# Designing a minibinder against a peptidase inhibitor family I36 protein

The target was a peptidase inhibitor family I36 protein from Nonomuraea glycinis, and the binder was a 70-residue miniprotein.

Target sequence: MRVRRLMATLGSAAMVSAAVLAGASAASADAADLEACQAQKAVCFFANGVEGEPASYPGAPTTCTVLPFTVHTEFNFSTKAIQVYRTTDCTGHALTFPANDFHTFNGFDGRSFKAAS

Starting binder: MIKNVKYSNEDLVLEFIETDDPDFPYVGYLYPKDGSRGSDKSSELQVKTEEDVEEIIPVLVRRKGLKKVQ

The two are predicted to dock like this:
């Protein structure tokens, strides 16, 4: 039985994983999230201000999309305008945000959105 | 400390100001030089902490190619 072969293989993989992650500092977690949204040309939403993990939608879906939490901030890095609704079915009054726009909209509880076609 | 910082290029102004809103004491605006902050053509971000403002500024400055105004 050759137990050493398994140990050597696992040891090499662990070292590579630790070294790679050390270069990506978490000191700018909000910055890293925004840069990822930008790189993917996504529409990204935050619950309040720019705190916490955003909900990210690359490609800006044109079908009604239910948001996973109530949102109050958008960054639209896509090429399309978006419409944000208080409902979960993209009905009623919408806030419209053009491409490359960002806004905080306190007092408007966003629960669904779609991009304009 | 963030007080009233401003960045610009030929076309755009990015500005962060401190307000007296207890829930969102920091407001960021991005607007055309021939417009004003809070206009229909501006972006507006409301932020709770100075730490978040300090994290956001470099991202926007790099994306828009802005320089600090002196």
């Amino acid at each position: 039985m050759r137990v050493r072969r398994l140990m050597a293989t696992l040891g090499s993989a662990a070292m590579v994983s630790a070294a790679v992650l050390a270069g990506a500092s978490a000191a700018s977690a909000d910055a890293a999230d925004l840069e990822a949204c930008q790189a993917q040309k996504a529409v990204c939403f935050f619950a309040n201000g720019v705190e916490g993990e955003p909900a990210s939608y690359p490609g800006a879906p044109t079908t009604c999309t239910v948001l996973p939490f109530t949102v109050h901030t958008e960054f639209n890095f896509s090429t399309k305008a978006i419409q944000v609704y208080r409902t979960t079915d993209c009905t009623g009054h919408a806030l419209t945000f053009p491409a490359n726009d960002f806004h905080t909209f306190n007092g408007f509880d966003g629960r669904s959105f779609k991009a304009a076609s | 400390m963030i007080k009233n910082v401003k960045y610009s290029n030929e076309d755009l102004v990015l500005e962060f100001i401190e307000t007296d809103d207890p829930d969102f004491p920091y407001v960021g605006y991005l607007y055309p030089k021939d417009g004003s902050r809070g206009s229909d053509k501006s972006s507006e971000l409301q932020v709770k902490t100075e730490e978040d403002v300090e994290e956001i500024i470099p991202v926007l400055v790099r994306r828009k190619g802005l320089k600090k105004v002196q």

The site included a target strand around Phe102 and Thr104, a helix bearing Glu35 and Gln38, and nearby loops. The binder's fourth strand paired with that strand, while its helix lay against the target's helix and Val50. All structures and binding changes described here were computed, not measured in the lab.

## 1. Gln46Glu + Ile56Val

For Gln46Glu + Ile56Val, the model indicated greatly impaired binding. Binder Gln46 had hydrogen-bonded to target Thr104 and Asn106, and Ile56 had rested on target Val50. Glutamate adds charge and loses a hydrogen-bond donor, but with no reliable pose, the cause remained uncertain.

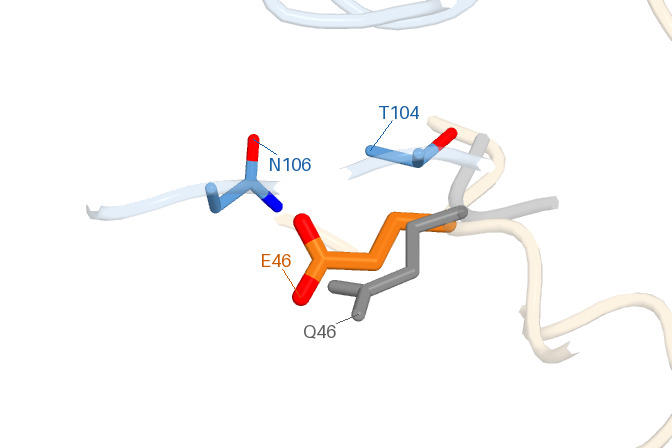
Gln46Glu overlaid on the earlier pose near target Thr104 and Asn106, with the old side chain gray, the new one orange and target residues blue. Here and below, any dashes link polar atoms that lie close in one sampled model; the text goes by what most predictions agree on, which may be fewer bonds.

## 2. Ser43Lys + Glu55Met

Ser43Lys + Glu55Met was expected to weaken binding. Lys43 formed a salt bridge with target Asp101 but lost serine's hydrogen bond to the target's Phe102 backbone. Its neighbors lost backbone bonds too, suggesting disturbed strand pairing. Met55 only grazed target Leu34 and Val50.

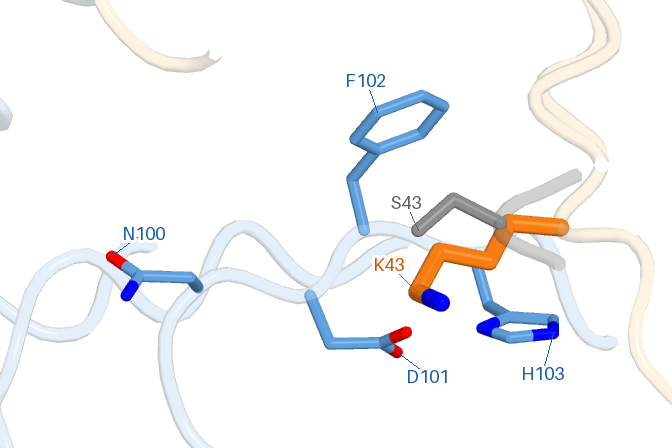
Ser43Lys beside target Asn100, Asp101, Phe102 and His103.

## 3. Ile56Val + Val59Phe

Ile56Val + Val59Phe was predicted to be favorable and became the best design so far. In the binder's helix, Val59 had touched target Ala31 and Glu35; phenylalanine reached Leu34, Glu35, Gln38 and Phe77, plausibly filling the space better. Val56 still met target Val50, and its tolerance here cast suspicion on Glu46 in variant 1.

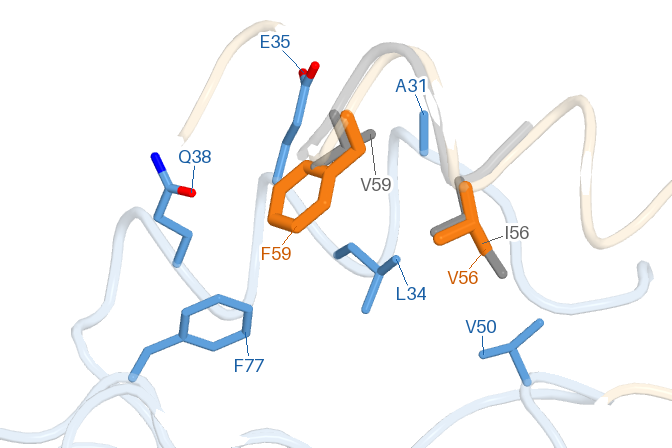
Val59Phe and Ile56Val with target Ala31, Leu34, Glu35, Gln38, Val50 and Phe77.

## 4. Thr19Val + Arg62Lys + Lys64Tyr

The model returned improved binding for Thr19Val + Arg62Lys + Lys64Tyr, and all three were kept. Tyr64 hydrogen-bonded to the backbone of target Asn100, which lysine had hardly reached. That may have offset the loss of Arg62's salt bridge to target Glu35. Loop position 19 made no lasting contact.

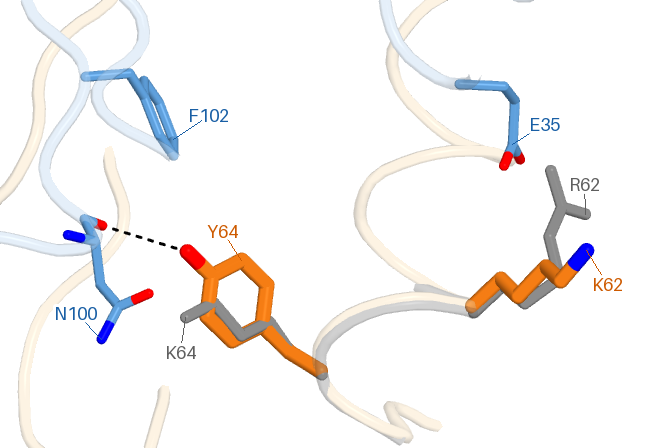
Lys64Tyr and Arg62Lys near target Glu35, Asn100 and Phe102.

## 5. Glu55Asp + Lys62Asn

Glu55Asp + Lys62Asn was expected to leave binding about as it was, and was not kept. Asp55 traded hydrogen bonds to the target's Asp30 and Ala31 backbone for one to Ser28, while remaining near the like-charged Asp30. Asn62 gave up only a marginal contact with target Glu35.

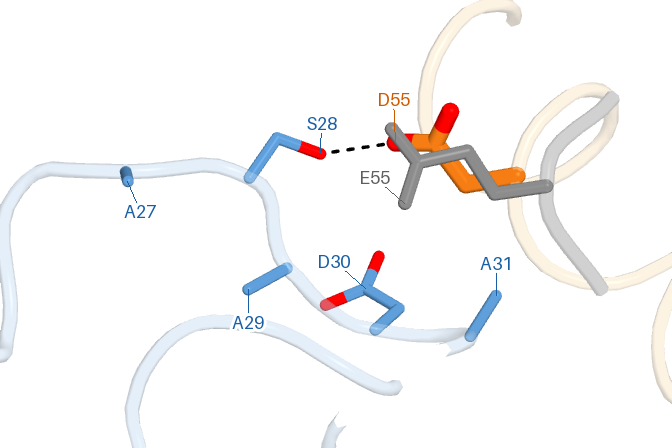
Glu55Asp beside target Ala27 through Ala31.

## 6. Gln46Leu + Glu55Thr

Gln46Leu + Glu55Thr was favorable for predicted binding and was carried forward. Thr55 nestled against target Ala29, Asp30 and Ala31, probably easing charge repulsion, while binder Asp52 gained a hydrogen bond to the Ala29 backbone. Leu46 lost the bond to target Asn106 but kept its backbone bond and packing with Thr104.

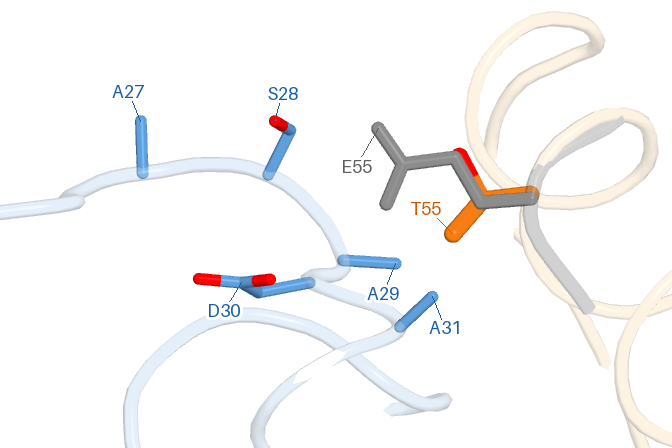
Glu55Thr beside target Ala27 through Ala31.

## 7. Leu30Ile + Glu51Ile + Tyr64Trp

Modelling Leu30Ile + Glu51Ile + Tyr64Trp gave sharply impaired binding. Trp64 leaned on target Asn100 and Phe102 but lost tyrosine's hydrogen bond. Binder Ile30 still met Phe102, and Ile51 lost a faint contact with target Ser28. These modest changes did not readily explain so large a drop.

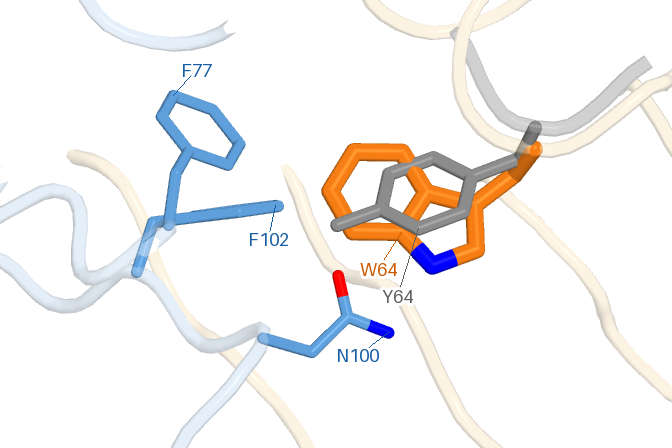
Tyr64Trp near target Phe77, Asn100 and Phe102.

## 8. Leu46Ile + Lys62His

Leu46Ile + Lys62His was expected to make little difference to binding, and was set aside. Ile46 preserved both the backbone bond and the packing with target Thr104, suggesting that either aliphatic shape fitted. His62 lost lysine's slight contact with target Glu35.

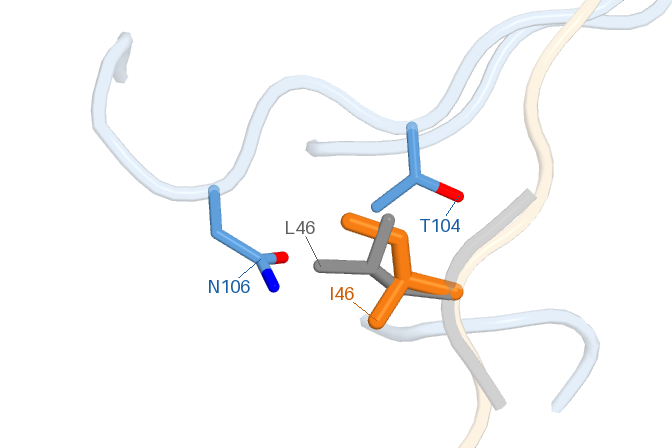
Leu46Ile beside target Thr104 and Asn106.

## 9. Glu44Asn + Leu60His

Glu44Asn + Leu60His was predicted to be highly unfavorable. Asn44 retained the backbone pairing with target Phe102 and Thr104 and added contact with His103, while His60 still touched Phe102. The contacts offered no clear explanation, though histidine may be too polar to replace leucine against that ring.

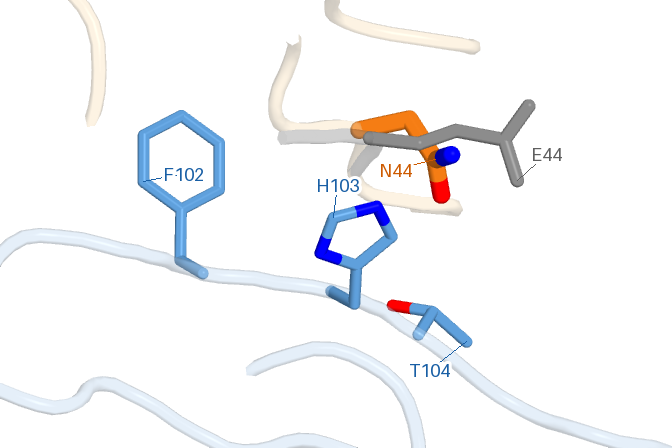
Glu44Asn along target Phe102, His103 and Thr104.

## 10. Leu30Val + Ser42Arg + Leu60Phe

The prediction for Leu30Val + Ser42Arg + Leu60Phe was impaired binding. Phe60 maintained contact with target Phe102, but the shorter Val30 no longer reached it. Arg42 lost the backbone bond to target His103, and neighboring Ser43 lost its bond to target Asp101. Any of these losses could have contributed.

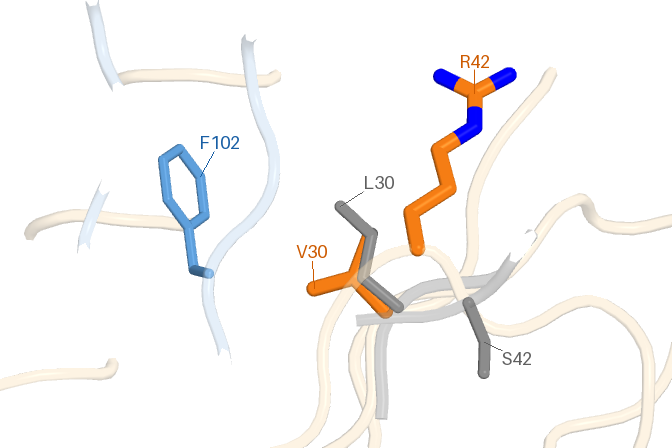
Ser42Arg and Leu30Val with target Phe102.

## 11. Asp52Tyr + Val56Asp + Phe59Val

Asp52Tyr + Val56Asp + Phe59Val was expected to weaken binding severely, and no dependable pose emerged. Binder Asp52 had bonded to target Ala29, Val56 had packed against target Val50, and Phe59 had spanned the target's helix and Phe77. Placing a charge against Val50 while removing the ring plausibly undermined the binder helix's seating.

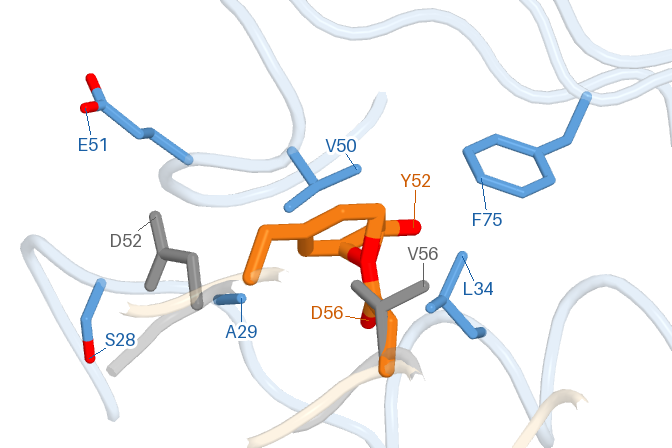
Asp52Tyr and Val56Asp overlaid on the earlier pose, with target Ser28, Ala29, Leu34, Val50, Glu51 and Phe75.

## 12. Ser43Asn + Val56Lys + Leu60Ile

Ser43Asn + Val56Lys + Leu60Ile was strongly unfavorable in the model. Asn43 lost the hydrogen bond to target Asp101, and Ile60 scarcely reached target Phe102. Lys56 lay against target Leu34 and Val50, nonpolar surroundings that probably suited its charge poorly.

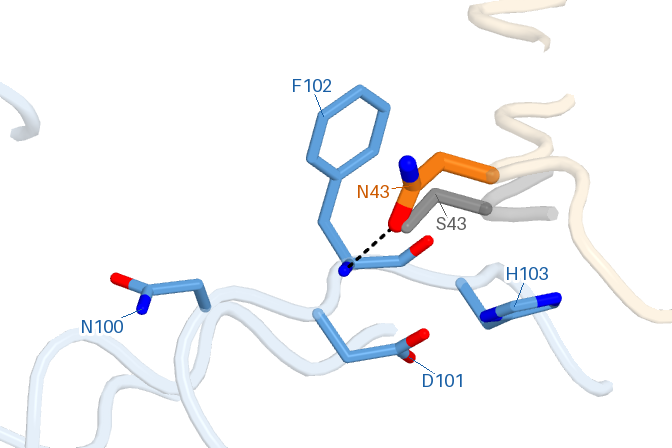
Ser43Asn beside target Asn100 through His103.

## 13. Glu44His + Leu60Arg

For Glu44His + Leu60Arg, the model reported much poorer binding. His44 kept backbone pairing with target Thr104 but lost it with Phe102. Arg60 touched Phe102 and bonded to the target's Asn100 backbone, yet binder Leu30 lost contact with Phe102. The new bond apparently could not compensate for the disruption around that ring.

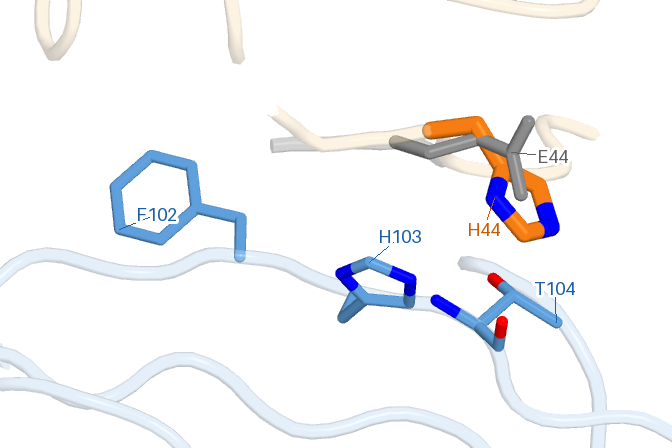
Glu44His along target Phe102, His103 and Thr104.

## 14. Thr55Ser + Leu60Tyr

Thr55Ser + Leu60Tyr was expected to leave binding roughly unchanged, and was not adopted. Tyr60 contacted target Phe75 as well as Phe102, whereas Ser55 only brushed target Asp30 and Ala31. Binder Asp52 and Tyr64 also lost their bonds to the target backbone, so gains and losses may have cancelled.

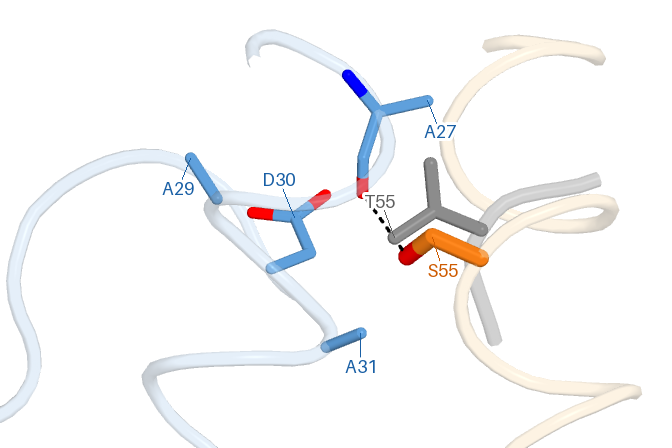
Thr55Ser near target Ala27, Ala29, Asp30 and Ala31.

## 15. Phe24Asn + Leu45Tyr + Phe59Arg

Phe24Asn + Leu45Tyr + Phe59Arg was predicted to be very unfavorable, with no trustworthy pose. Binder Phe24 had rested on target Asn106, Leu45 on target Val50, Phe75 and Phe102, and Phe59 on the target's helix. All three replacements were more polar, which likely compromised hydrophobic packing.

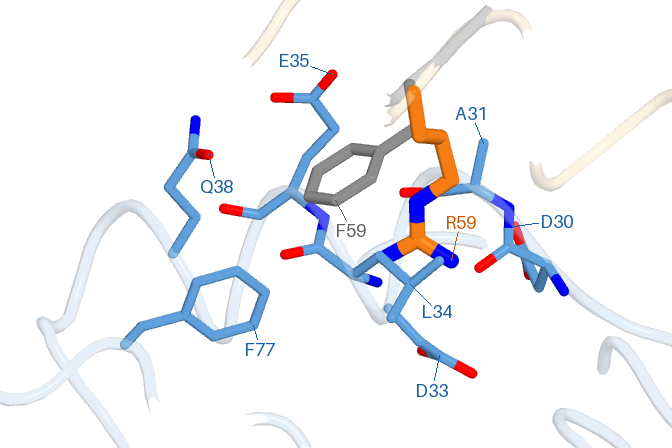
Phe59Arg overlaid on the earlier pose, with target Asp30, Ala31, Asp33, Leu34, Glu35, Gln38 and Phe77.

## 16. Phe59Leu + Arg63Lys

The computed result for Phe59Leu + Arg63Lys was impaired binding. Leu59 kept target Leu34 and Glu35 but fell short of Gln38 and Phe77. Lys63 packed where arginine had, without its hydrogen bonds to target Gln38 and Asn100. Both the ring's reach and the guanidinium's bonding may have mattered.

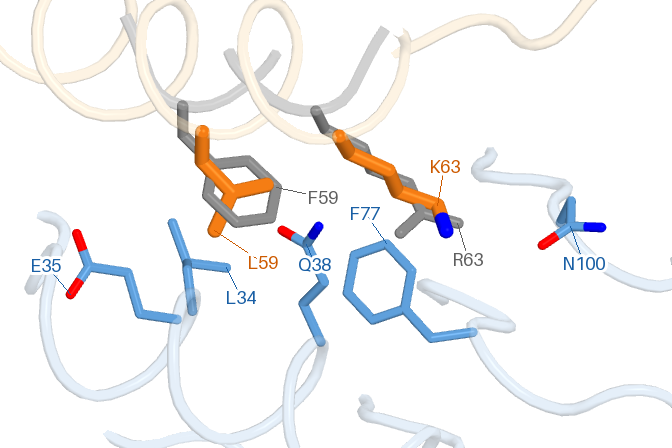
Phe59Leu and Arg63Lys with target Leu34, Glu35, Gln38, Phe77 and Asn100.

## 17. Leu12Tyr + Ser42Ala + Val47Ile

Leu12Tyr + Ser42Ala + Val47Ile was expected to improve binding and was retained. Ala42 kept the backbone bond to target His103, Ile47 lightly touched target Val50, and position 12 still made no stable contact. Binder Tyr64 lost its bond to target Asn100, and Leu45 its contact with Val50, so the contacts did not account for the gain.

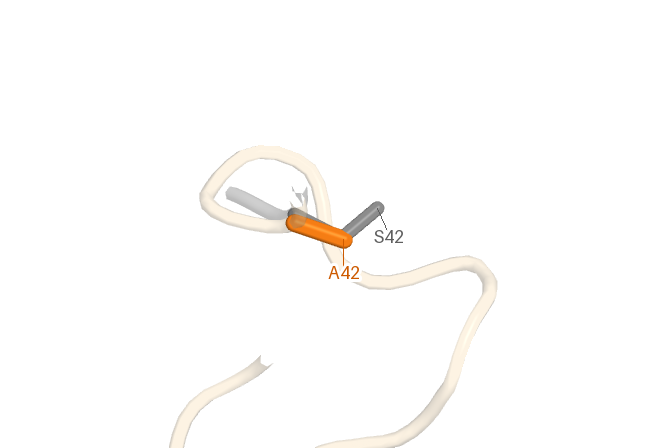
Ser42Ala, with no target residue close enough to be drawn.

## What the predictions favor

Variant 17 was the best design overall, with a confidently modelled interface and much better predicted binding than the start. It combined the mutations of variants 3, 4, 6 and 17.

Final binder: MIKNVKYSNEDYVLEFIEVDDPDFPYVGYLYPKDGSRGSDKASELLIKTEEDVETVIPFLVKRYGLKKVQ

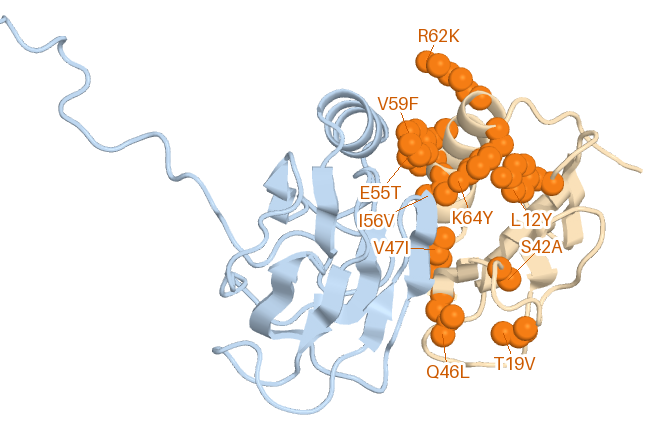
The final complex, with the target pale blue, the binder pale orange and mutated side chains as orange spheres.

Because mutations always came in groups, individual preferences are inferences. The predictions favored intact backbone bonding from binder positions 42, 44 and 46 to target Phe102 through Thr104. That went with a small residue at 42, serine at 43 to bond with target Asp101, glutamate at 44, and leucine or isoleucine at 46. Binder Leu30, Leu45 and Leu60 covered target Phe102, and Tyr60 appeared tolerable.

Along the binder's helix, they favored Asp52 and an uncharged Thr55 against the target loop around Ala29, a small hydrophobe at 56 against target Val50, phenylalanine at 59 reaching target Phe77, and Arg63 bonding to target Gln38 and Asn100. Lys62 formed a salt bridge with target Glu35 in the final model, although that position seemed permissive.

They argued against charges at 56, 59 or 60, larger side chains at 42 or 43, and shorter ones at 30 or 59. A new salt bridge or hydrogen bond did not rescue variants that lost strand pairing.